Engineer: What surface does the binder cover on this target, a bacterial Asn/Gln amidotransferase domain-containing protein?

The target sequence is: MVVIKRLVKQRQDSIEQFTAGGRADLAQAEEAEMAILKTYLPAEMPTDQIKAIALAKKTELGINDRAKIGILVGAVMKETKGQTDGKIVKEIVESLF

The starting minibinder, 79 residues long, is: SRRRRLRRLRRRLRRAADELEDAIDDPDVSVEELFEAYDEHRIAFRKFVFAADAKEEKEVRSALKEKQRVRRKLQERAQ

Modelled complex:
Amino acid sequence: MVVIKRLVKQRQDSIEQFTAGGRADLAQAEEAEMAILKTYLPAEMPTDQIKAIALAKKTELGINDRAKIGILVGAVMKETKGQTDGKIVKEIVESLF
Amino acid sequence: SRRRRLRRLRRRLRRAADELEDAIDDPDVSVEELFEAYDEHRIAFRKFVFAADAKEEKEVRSALKEKQRVRRKLQERAQ
């Protein structure tokens, strides 16, 4: 599972790089492969559930300062037990500030 | 030279694609071993594509078709 999660992240990075370079054809190929890789992963936690956890942890830890976003991301990652993408968690946490 | 490096990268990419295809066909290869071979193919593909420029566009498209064929083969196995 760890290997497959790493491969998915590497595809996401490649998609961003190819898109930035104007190579939509290469980006589309990476997207197709990523979709196949994701079929080997356990179901991801719904975004609404992740947001609910992030809000609860934000209140529990008393975090209101954007400088402490990293602390909140870490707490959310621990609560979801690694069943979520850290990039997604970071994006959701950032949206609360 | 740049052309010699590109030929070397293309050969490595073709070899990695062939090895990945063999791994897809082998029922004794574990899922983890299969996806390590898949990652090696990715690395070789990126090295070639980023070394190529507009003069090699035909070769890049050939490599892309090769990659798409391998992807379809993996998808069929996943059924």
């Amino acid at each position: 599972m760890v290997v497959i999660k790493r491969l998915v992240k590497q595809r996401q990075d490649s998609i961003e790089q190819f898109t930035a370079g104007g190579r939509a054809d290469l980006a589309q190929a990476e997207e197709a492969e990523m979709a196949i890789l994701k079929t080997y992963l356990p179901a991801e936690m719904p975004t609404d559930q992740i947001k609910a956890i992030a809000l609860a942890k934000k209140t529990e830890l008393g975090i209101n300062d954007r400088a402490k976003i990293g602390i909140l991301v870490g707490a959310v990652m621990k609560e979801t037990k690694g069943q979520t993408d850290g990039k997604i968690v970071k994006e959701i946490v950032e949206s609360l500030f | 030279s740049r052309r010699r490096r590109l030929r070397r990268l293309r050969r490595r990419l073709r070899r990695a694609a062939d090895e990945l295809e063999d791994a897809i066909d082998d029922p004794d290869v574990s899922v983890e071993e299969l996806f390590e071979a898949y990652d090696e193919h990715r690395i070789a593909f990126r090295k070639f594509v980023f070394a190529a420029d507009a003069k090699e566009e035909k070769e890049v498209r050939s490599a892309l078709k090769e990659k798409q064929r391998v992807r379809r083969k993996l998808q069929e196995r996943a059924q």

Analyst: It is a mostly helical surface that mixes nonpolar side chains with polar and charged ones. All the structures and binding effects discussed here are computed predictions, not measurements.

Engineer: Does glycine in place of Glu36, in the binder's second helix, impair binding?

Analyst: No, predicted binding stays about the same. Neither version has a reliable placement on the target, so there are no contacts to compare. The starting design remains the parent sequence, the best so far and the basis for the next candidate.

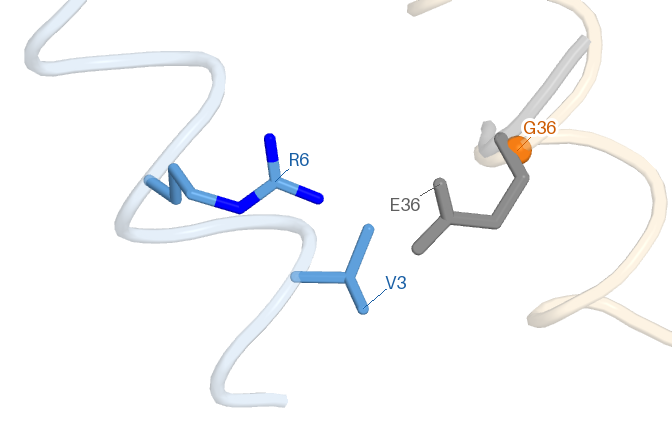
Glycine in place of binder Glu36, shown with target Val3 and Arg6, with the old side chain gray, the new residue orange and target residues blue. Here and below, any dashes link polar atoms that lie close in one sampled model; the text follows the consensus of the predictions, so the two can differ.

Engineer: How does the candidate with leucine in place of Ala78, in the third helix, compare with the parent sequence?

Analyst: It far outperforms it in predicted affinity. The binder now takes up a well-defined position, with Leu78 against target Tyr40. The longer nonpolar side chain plausibly reaches an aromatic ring that alanine cannot, anchoring the end of the helix. This edit is carried forward.

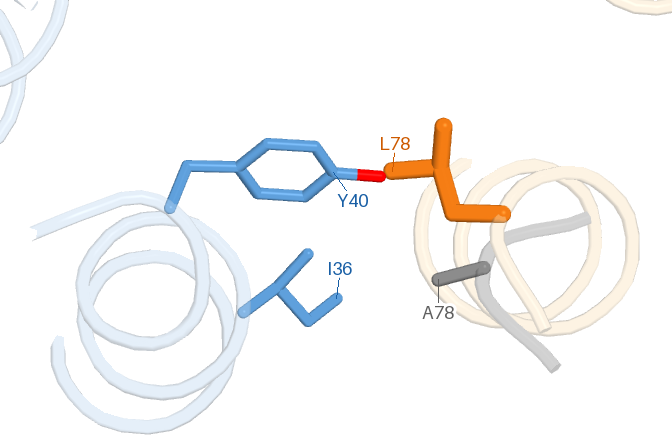
Leucine in place of binder Ala78, shown with target Ile36 and Tyr40.

Engineer: Does arginine in place of Lys67, in the third helix, improve complementarity?

Analyst: No, predicted binding worsens sharply. Lys67 forms salt bridges with target Glu30 and Glu33 and rests against Glu33. With arginine, the binder has no dependable placement. The positive charge is preserved, so perhaps the broad guanidinium group fits less well than lysine's compact amine. Lysine stays.

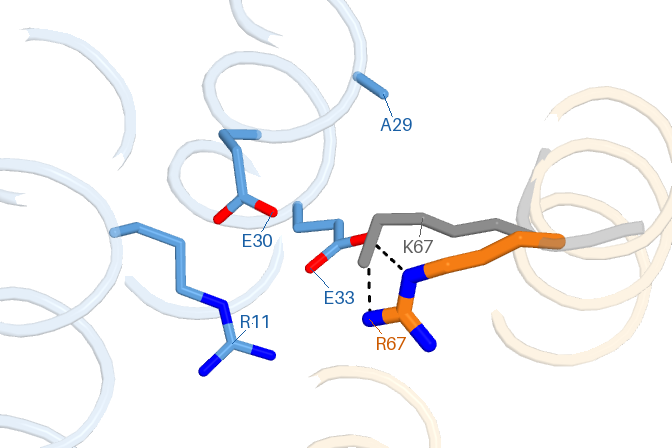
Arginine in place of binder Lys67, shown with target Arg11, Ala29, Glu30 and Glu33.

Engineer: True or false: phenylalanine in place of Lys67 would boost affinity.

Analyst: False; predicted affinity goes far down, and the docking becomes uncertain. An uncharged ring cannot replace lysine's salt bridges to target Glu30 and Glu33, and probably suits this acidic patch poorly. The edit is dropped.

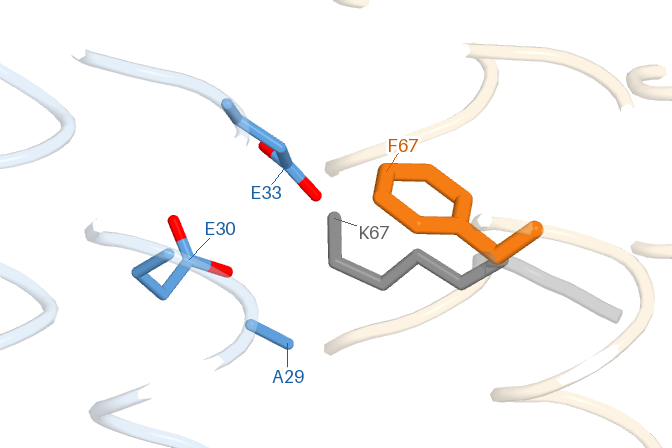
Phenylalanine in place of binder Lys67, shown with target Ala29, Glu30 and Glu33.

Engineer: Does isoleucine in place of Phe45, in the second helix, weaken or strengthen the binder's grip?

Analyst: It greatly weakens the modelled grip. Phe45 lies against target Leu26, while the isoleucine candidate finds no clear position. Being nonpolar seems insufficient here, and the ring's reach or flat shape may matter. Phenylalanine stays.

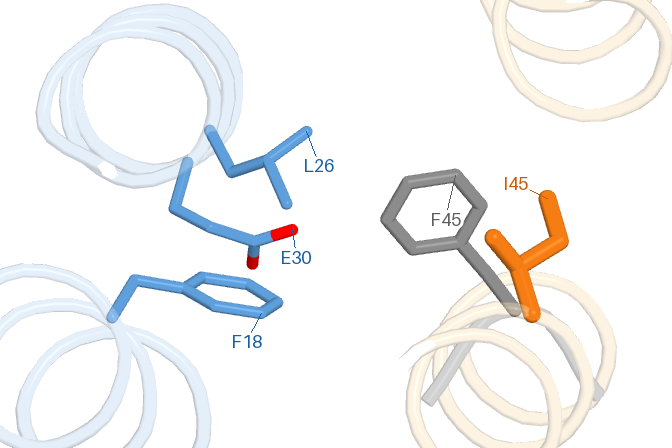
Isoleucine in place of binder Phe45, shown with target Phe18, Leu26 and Glu30.

Engineer: Does tyrosine in place of Glu57, in the third helix, impair binding?

Analyst: Yes, predicted binding is severely impaired. Glu57 forms a salt bridge with Arg23 in a target loop, though it also sits near the like charge of target Asp25. Tyrosine removes the charge, and no trustworthy complex emerges. The attraction probably outweighs the repulsion, and glutamate is retained.

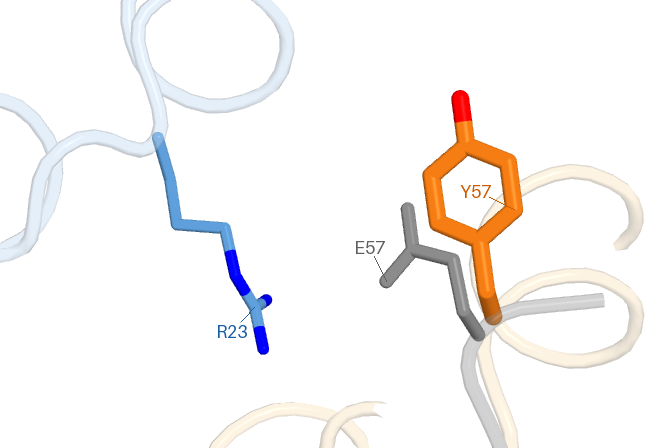
Tyrosine in place of binder Glu57, shown with target Arg23.

Engineer: How does the candidate with alanine in place of Val49, in the second helix, compare with the parent sequence?

Analyst: It falls short in predicted affinity. Both residues touch target Phe18, but other contacts shift. Binder Tyr38 loses its packing against target Glu33, as does binder Leu64 against target Asp25 and Leu26. Gains elsewhere, including a hydrogen bond from binder Arg42 to target Ser14, apparently do not compensate. Valine's bulk may keep the helices seated, and it stays.

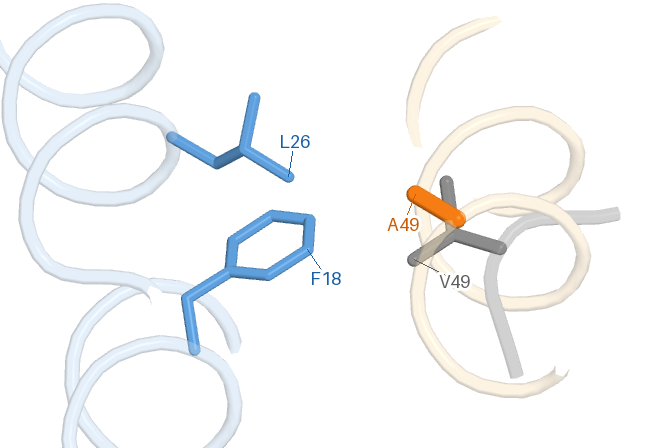
Alanine in place of binder Val49, shown with target Phe18 and Leu26.

Engineer: Does asparagine in place of Lys67 improve complementarity?

Analyst: No, computed binding is much worse, with no reliable placement. Asparagine is short and neutral, unable to form salt bridges with target Glu30 and Glu33. Taken with arginine and phenylalanine, this suggests that the site needs both lysine's charge and its slender shape. The parent sequence stands.

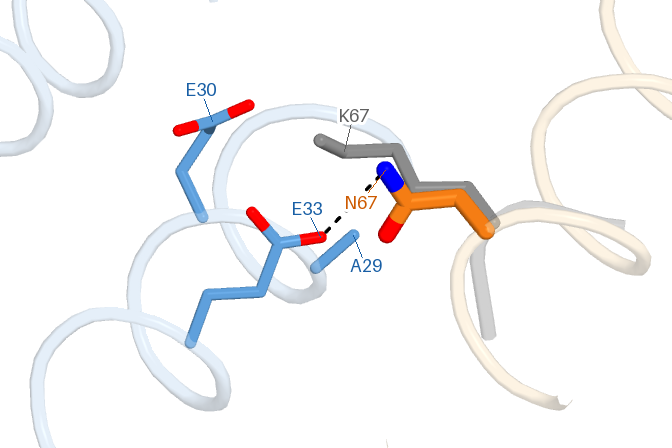
Asparagine in place of binder Lys67, shown with target Ala29, Glu30 and Glu33.

Engineer: True or false: leucine in place of Arg42, in the second helix, would boost affinity.

Analyst: False; predicted affinity stays about level. Arg42 hydrogen-bonds to target Gln10 and lies against Gln10 and Arg11, close to the latter's positive charge. Leucine keeps only the Arg11 packing, and some contacts shift elsewhere. Relief from repulsion may offset the lost hydrogen bond. The edit is not kept.

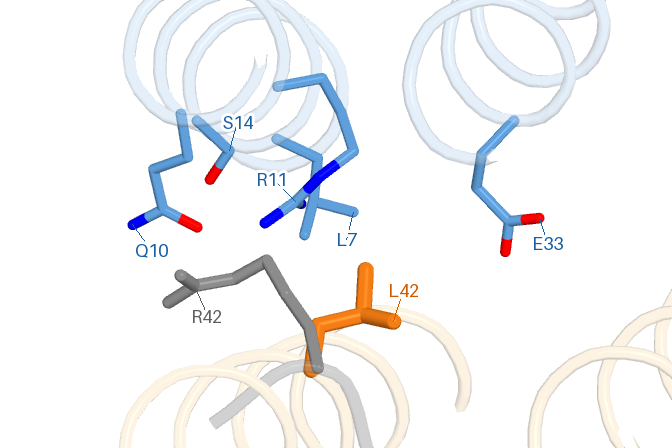
Leucine in place of binder Arg42, shown with target Leu7, Gln10, Arg11, Ser14 and Glu33.

Engineer: Does asparagine in place of Gln75, in the third helix, weaken or strengthen the grip?

Analyst: It weakens the predicted grip a great deal. Gln75 leans on target Ile36, whereas with asparagine the binder's position is unresolved. Both carry an amide, so glutamine's extra methylene may supply needed reach, or its greater preference for helices may matter. Glutamine stays.

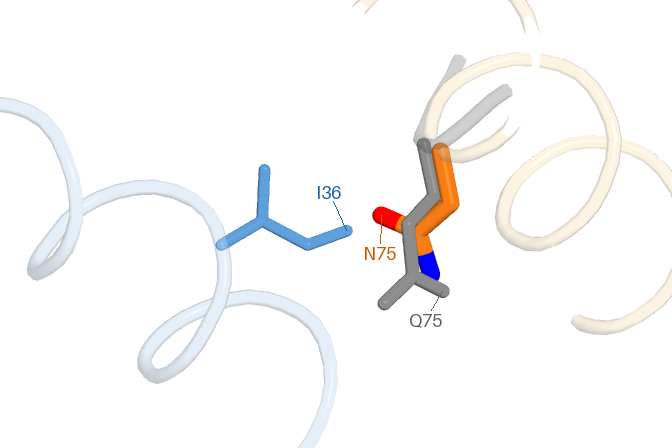
Asparagine in place of binder Gln75, shown with target Ile36.

Engineer: Does asparagine in place of Arg71, one helical turn earlier, impair binding?

Analyst: Yes, modelled binding is heavily impaired. Arg71 stretches across target Ala32, Glu33 and Ile36, showing how a charged residue can serve as a packing surface. Asparagine is probably too short to cover that span, and the candidate has no convincing placement. Arginine stays.

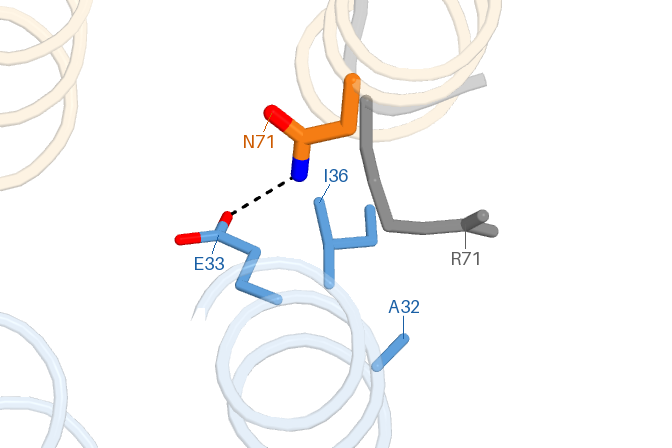
Asparagine in place of binder Arg71, shown with target Ala32, Glu33 and Ile36.

Engineer: How does the candidate with lysine in place of Leu64, also in the third helix, compare with the parent sequence?

Analyst: It falls far short in predicted affinity. Leu64 nestles against target Asp25 and Leu26, and lysine leaves the docking in doubt. Although the aspartate might seem to invite a positive charge, nonpolar packing appears to matter more. The edit is dropped.

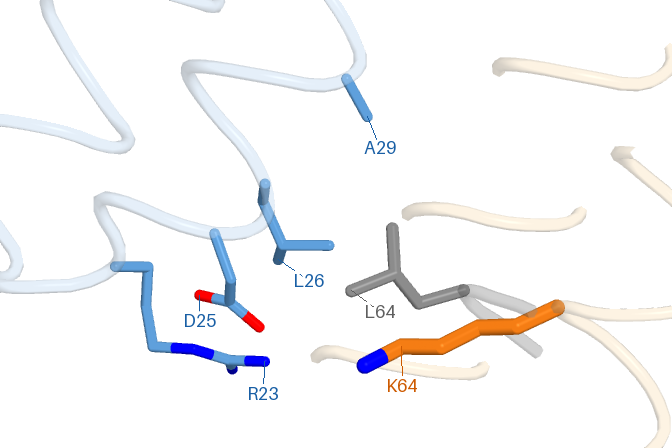
Lysine in place of binder Leu64, shown with target Arg23, Asp25, Leu26 and Ala29.

Engineer: Does glutamine in place of Arg61, in the same helix, improve complementarity?

Analyst: Yes, predicted binding improves. Arg61 forms a salt bridge with target Asp25 but sits near the like charge of target Arg23. Neutral glutamine hydrogen-bonds to Asp25, plausibly keeping that partner without the repulsion. Binder Val31 also gains contact with target Tyr40, and binder Glu36 with target Val2. This candidate becomes the parent sequence.

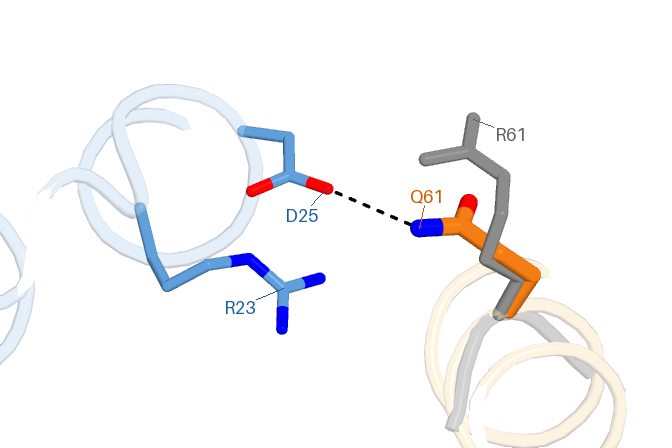
Glutamine in place of binder Arg61, shown with target Arg23 and Asp25.

Engineer: True or false: asparagine in place of Arg42 would boost affinity.

Analyst: False; computed affinity stays roughly level. Like leucine, asparagine still touches target Arg11 while giving up both the charge repulsion and the contacts with target Gln10. Losses and gains, here and elsewhere, again seem to cancel. Arginine remains.

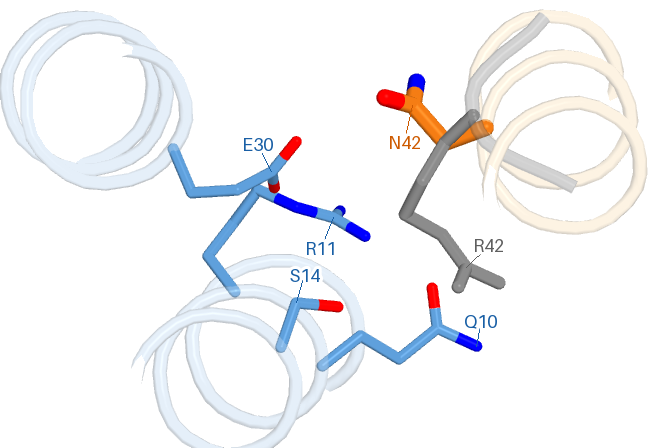
Asparagine in place of binder Arg42, shown with target Gln10, Arg11, Ser14 and Glu30.

Engineer: Does leucine in place of Phe35, in the second helix, weaken or strengthen the grip?

Analyst: It sharply weakens the predicted grip. Phe35 spans a nonpolar patch formed by target Ile4, Leu7, Leu37 and Tyr40, while leucine reaches only Ile4 and Leu7. Binder Arg46 also loses its hydrogen bond to target Ser14, and binder Glu36 its contact with target Val2. The larger ring seems necessary to bridge the patch, and it is kept.

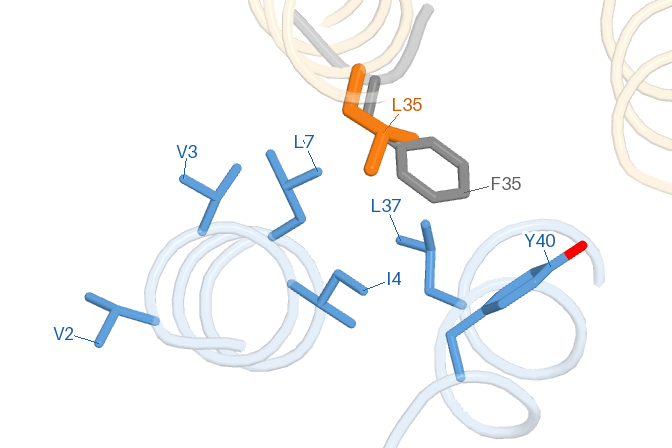
Leucine in place of binder Phe35, shown with target Val2, Val3, Ile4, Leu7, Leu37 and Tyr40.

Engineer: Does methionine in place of Tyr38, in the second helix, impair binding?

Analyst: No, it improves predicted binding. Tyr38 touches and hydrogen-bonds to target Glu33. Methionine gives up that bond but lies against both Glu33 and Leu37, so a flexible nonpolar chain may fit better. Among other shifts, binder Phe35 reaches target Ile36 and binder Asp39 gains a salt bridge with target Arg11, while binder Lys67 loses its bridge to target Glu30. The edit is carried forward.

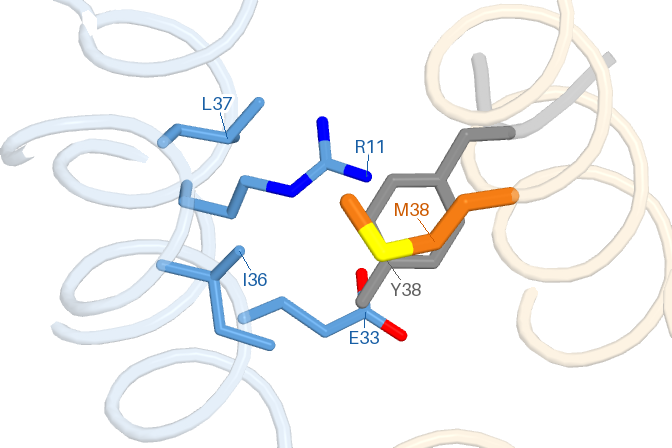
Methionine in place of binder Tyr38, shown with target Arg11, Glu33, Ile36 and Leu37.

Engineer: Which design is best overall?

Analyst: The one combining leucine in place of Ala78, glutamine in place of Arg61 and methionine in place of Tyr38. It has a well-defined modelled interface and is predicted to bind far better than the start.

Its sequence is: SRRRRLRRLRRRLRRAADELEDAIDDPDVSVEELFEAMDEHRIAFRKFVFAADAKEEKEVQSALKEKQRVRRKLQERLQ

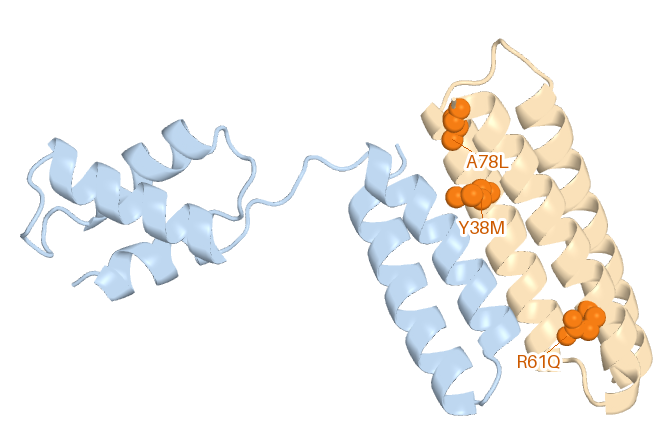
The whole final complex, with the target pale blue, the binder pale orange and the side chains that differ from the start as orange spheres.

Engineer: What does this target want from a binder?

Analyst: The predictions favor broad packing from the binder's second and third helices. At one end, that means aromatic Phe35, flexible Met38 and nonpolar Leu78 over target Ile4, Ile36, Leu37 and Tyr40, with the binder's long Arg71 and Gln75 also covering Ile36. At the other, they favor the binder's Phe45 ring and Leu64 against target Leu26, and valine over alanine at binder position 49.

Among polar contacts, they favor binder Lys67 facing target Glu33, acidic Glu57 facing target Arg23, and neutral Gln61 facing target Asp25. Binder position 42 tolerates leucine or asparagine, while position 36 is hard to judge because its only edit comes in a design without a reliable placement. The predictions argue against shrinking Phe35, Phe45, Arg71 or Gln75, putting lysine at position 64, or replacing Glu57 or Lys67. Even conservative swaps can carry a large predicted cost on this surface.